Student: The target is a cobalamin biosynthesis protein from Actinomycetes.

Target sequence: MHTIHPVAGRPRLLLVAHGTRSSAGRRELGRVLVETRRRLGDVDCRLAWVDVQAPGPDRILADAVPTVVVPAFLARGYHVTEDVEGACDRAPGPVALAPHVGGEPEIVRALVQRLAEAGAVGAFGSDAVVLGAAGSRDESSQAETRALASALERVLGVPVSAGFASAAAPAVADAIAGFRERGHRRVAVATHLLAPGFFADRLAAAGADATSRPLGANPEIVDLIVRLYRENSAGLTASPNREFSTR

Starting minibinder: MRELSDKEIDKIALKLLKKAGFKDLENFFVFFKNDDGFELEGAILTGDIDEDEYPEEDDKVEAPIDKEYIAYIYKNGKLVKEKKVKLKDLLK

Tutor: Every structure and outcome here is a model's prediction, not an experimental result.

Student: The first round makes the binder loop edits L45I and E53H. L45 rests on target W49 and P55, while E53 only grazes the target. Would you expect a looser hold?

Tutor: No, the predicted hold is about unchanged, so the start remains the incumbent, our best design so far. I45 keeps target W49 and trades P55 for R26, to which H53 makes a backbone hydrogen bond. Gains and losses may cancel.

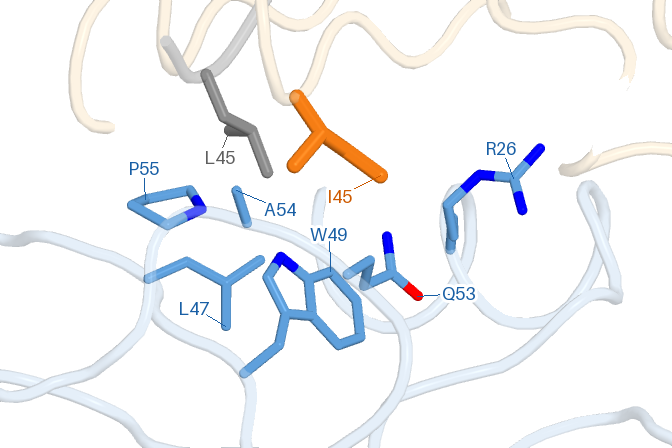
L45I near target R26, W49 and P55, with the old side chain gray, the new orange and target residues blue. Throughout, dashed lines are the polar contacts of just the one model drawn; only those that persist from model to model count as bonds in the text.

Student: Helix residue I9 brushes target R27, and strand residue N27 touches target R46 and hydrogen-bonds to C45's backbone. I9E with N27D: gain, loss, or wash?

Tutor: A large predicted loss, with no reliable placement of the binder. Aspartate cannot donate a hydrogen bond as asparagine can, but either edit could be responsible.

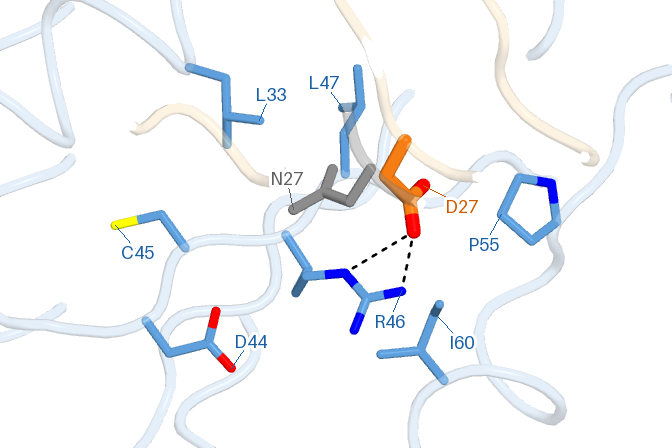
N27D near target C45, R46 and L47.

Student: Rate E53V with N76F. E53 has only glancing contacts, while loop residue N76 hydrogen-bonds to target R46.

Tutor: Neutral for predicted binding, so neither is kept. V53 lies against target R26. F76 still touches target R46 but swaps that hydrogen bond for a backbone one to R37, perhaps an even trade.

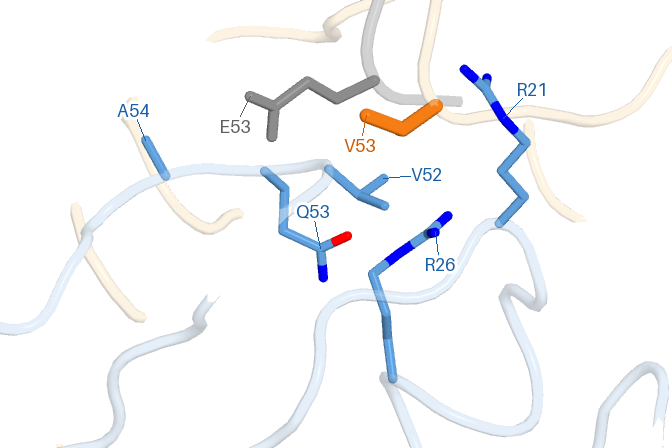
E53V near target R21, R26 and Q53.

Student: Are E26Y and L45Y tolerated without loss of affinity? Loop residue E26 forms a salt bridge with target R59, and L45 sits on target W49 and P55.

Tutor: Probably not, by the prediction. The binder shifts, putting Y26 on target P55 and Y45 on target R26 and Q53. These contacts may not repay the lost ones.

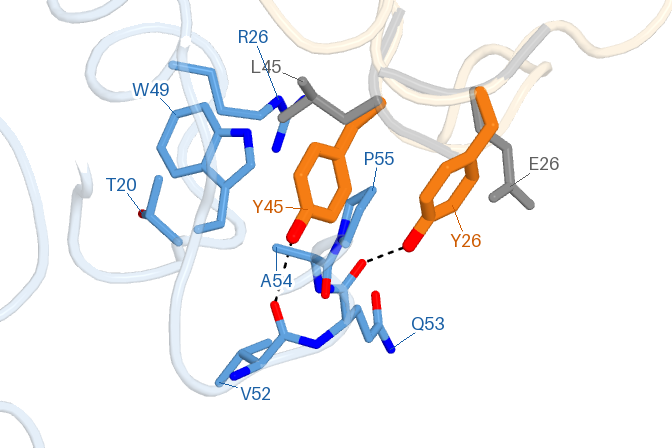
L45Y and E26Y near target R26, Q53 and P55, with the old binder overlaid on the new pose.

Student: Would you expect T46K with N76K to loosen the hold? Loop residue T46 touches target A54 and P55, and N76 bonds to target R46.

Tutor: Yes, the predicted hold loosens greatly, and no dependable pose emerges. This arginine-rich surface plausibly repels the added lysines.

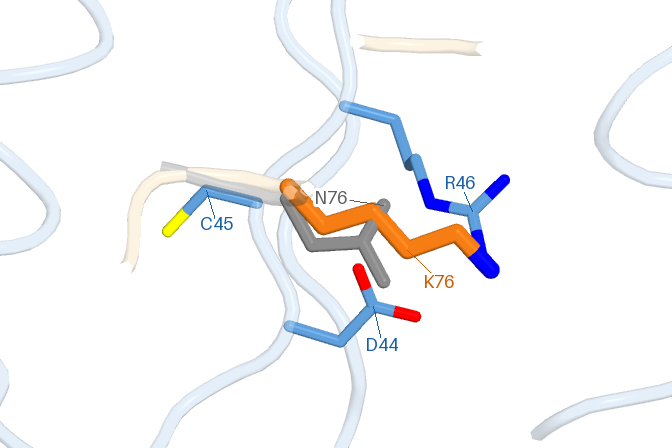
N76K near target R46, overlaid on the earlier design's pose.

Student: Helix residue D6 bonds to target S23 and pairs with R26 and R27. Strand residue F29 covers target G30 and L33. Quick check on D6L with F29N: gain, loss, or wash?

Tutor: A large computed loss, leaving the pose uncertain. Salt bridges and aromatic packing are removed together, so their costs cannot be separated.

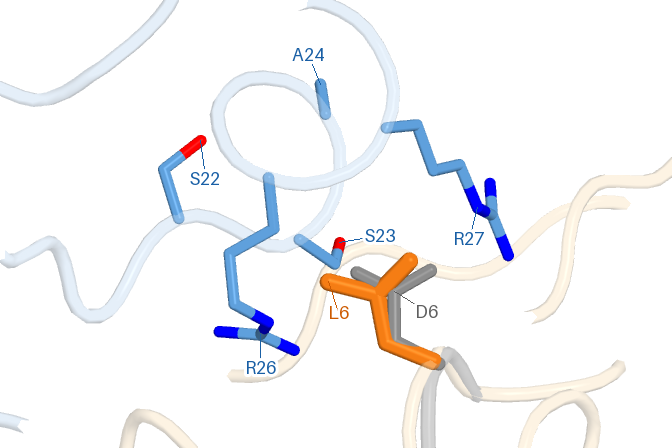
D6L near target S23, R26 and R27, overlaid on the earlier pose.

Student: How would you rate E41R with N76W? Strand residue E41 touches target R27 and pairs with R31, while N76 meets target R46.

Tutor: Harmful to predicted binding, with no trustworthy pose. Reversing a charge beside two arginines is a likely cause, though the bulky tryptophan may contribute.

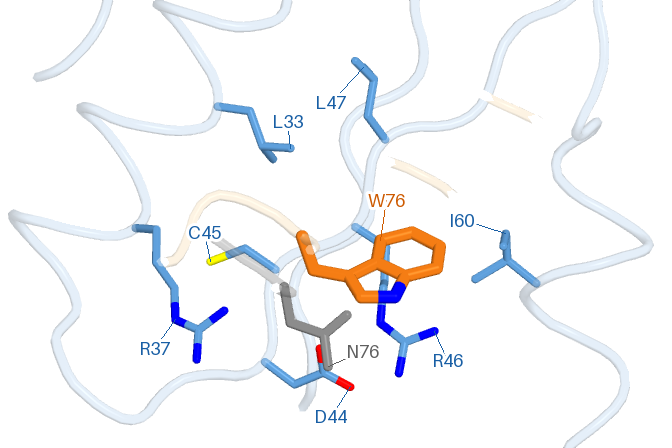
N76W near target R37 and R46.

Student: Is E26Y tolerated alone, replacing the partner of target R59?

Tutor: No, predicted affinity falls and the placement becomes uncertain. This isolated edit suggests that the salt bridge matters.

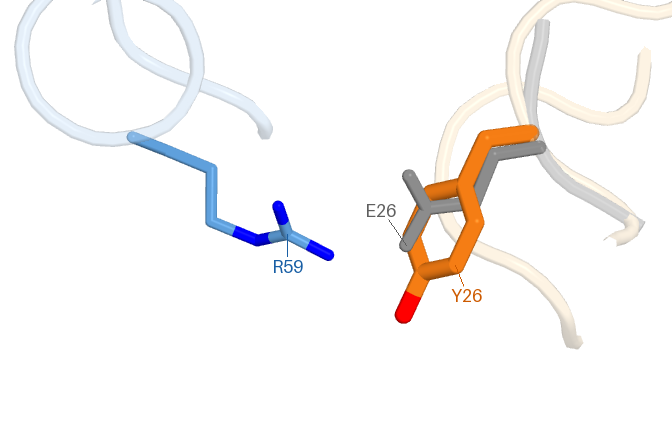
E26Y near target R59, overlaid on the earlier pose.

Student: Would T46D with E53L loosen the hold? T46 rests on target A54 and P55, and E53 skims target R26 and Q53, among others.

Tutor: No, the predicted hold tightens, and this becomes the incumbent. D46 forms a salt bridge with target R59. L53 meets target Q53 and makes a backbone hydrogen bond to R26, which binder L45 now touches too. Charge pairing and packing may both help.

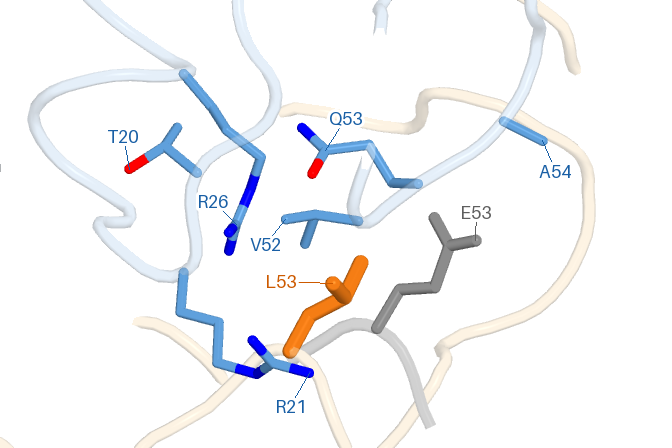
E53L near target R21, R26 and Q53.

Student: L53K then replaces that leucine beside target R26 and Q53. Gain, loss, or wash?

Tutor: A large predicted loss, without a credible pose. Histidine and valine were tolerated here in paired edits, so positive charge near target R21 and R26 is the likely problem.

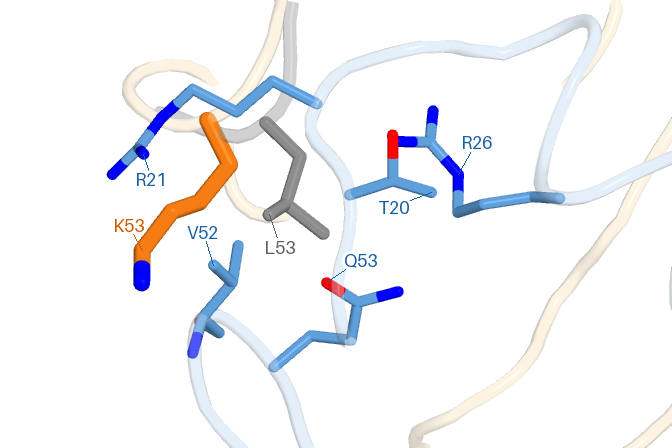
L53K near target R21 and R26, overlaid on the earlier pose.

Student: Rate D6T with E41D. In the incumbent, D6 pairs with target R27, and E41 with target R27 and R31.

Tutor: Very harmful to modelled binding. T6 still touches target S23 and D41 target R27, but their salt bridges vanish. Threonine lacks the charge, and aspartate may lack the reach.

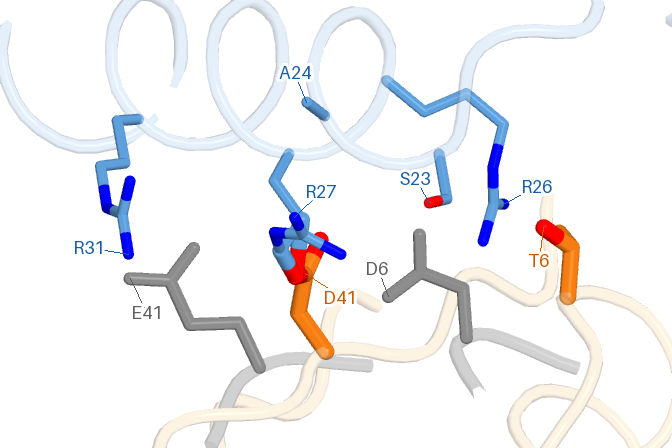
E41D and D6T near target S23, R27 and R31.

Student: Are the strand edits G42A and Y72H tolerated? G42 grazes target R27, and Y72 has no lasting target contact.

Tutor: Yes, and predicted affinity even improves, so both join the incumbent. Neither gains a contact, but binder A43 now lies against target R26. Alanine might steady the strand, though neither edit is isolated.

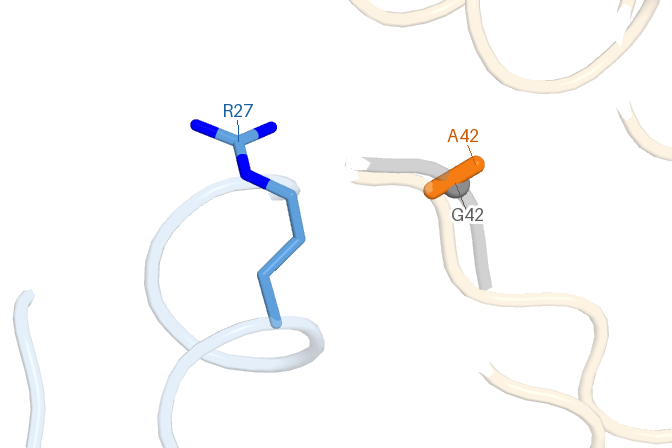
G42A near target R27.

Student: Would you expect N27L with A42W to loosen the hold? N27 now touches target L47 and bonds to its backbone, while A42 brushes target R27.

Tutor: Yes, the computed hold is far looser, with no convincing pose. Leucine's side chain cannot hydrogen-bond, and tryptophan may be too large for its site.

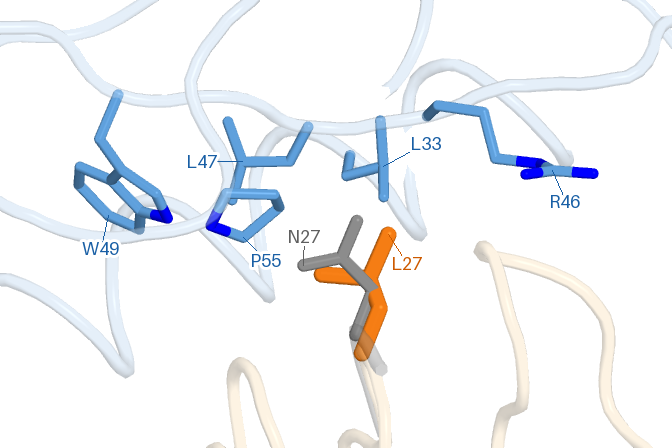
N27L near target R46, L47 and W49.

Student: Helix residue K19 has no regular target contact. N76 touches target R46 and makes a backbone hydrogen bond to R37. K19E with N76D: gain, loss, or wash?

Tutor: A large predicted loss. D76 keeps those contacts and adds a salt bridge to target R46, while E19 gains none. The contacts don't explain this result.

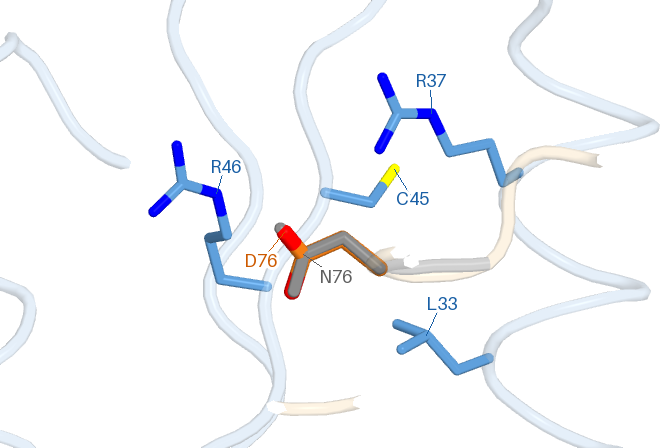
N76D near target R37 and R46.

Student: Rate K33E, at a binder strand position with no persistent target contact.

Tutor: Beneficial for predicted binding, and it joins the incumbent. E33 also stays clear of the target. Binder F29 gains contact with target R27 and V34, while binder N27 leaves target L47 and binder D46 leaves target A54. Longer-range attraction to the arginines could explain the gain.

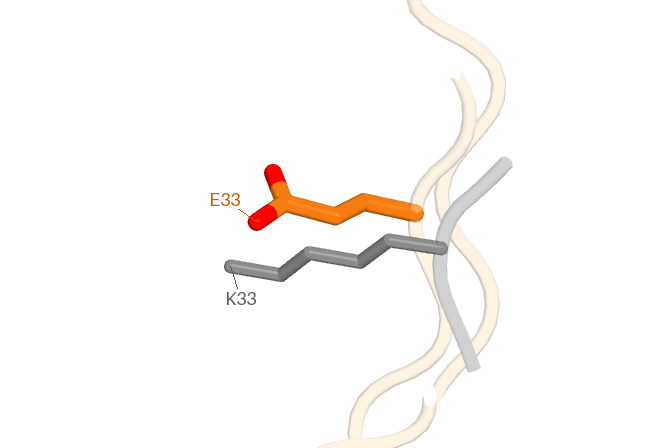
K33E, with no target residue close enough to draw.

Student: Which design is best overall?

Tutor: The one carrying K33E, G42A, T46D, E53L and Y72H. It is predicted to bind far better than the start, with a confidently modelled interface.

Its sequence: MRELSDKEIDKIALKLLKKAGFKDLENFFVFFENDDGFELEAAILDGDIDEDLYPEEDDKVEAPIDKEYIAHIYKNGKLVKEKKVKLKDLLK

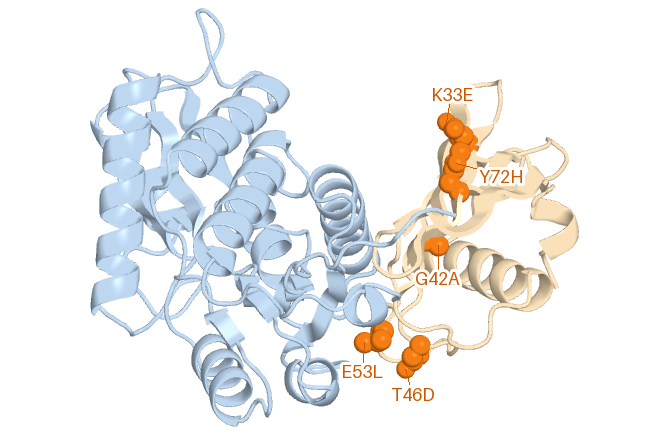
The final complex, with the target pale blue, the binder pale orange and the changed side chains as orange spheres.

Student: What does this target want from a binder?

Tutor: The predictions favor acidic side chains facing its arginines: binder D6 at target R27, E26 at target R59, and E41, probably needing its full length, at target R31. They also favor nonpolar packing, with binder F29 and Y74 on the target helix around G30 and V34, A43 on target R26 and R27, L45 on target W49, and L53 on target R21. Binder N76 adds contact with target R37 and R46.

They disfavor lysine at binder position 53 and, judging from paired edits, added positive charge at 41, 46 or 76, great bulk at 42, and replacing N27. Acid is not favored everywhere, though: the design with K19E and N76D gains a salt bridge and still fares far worse.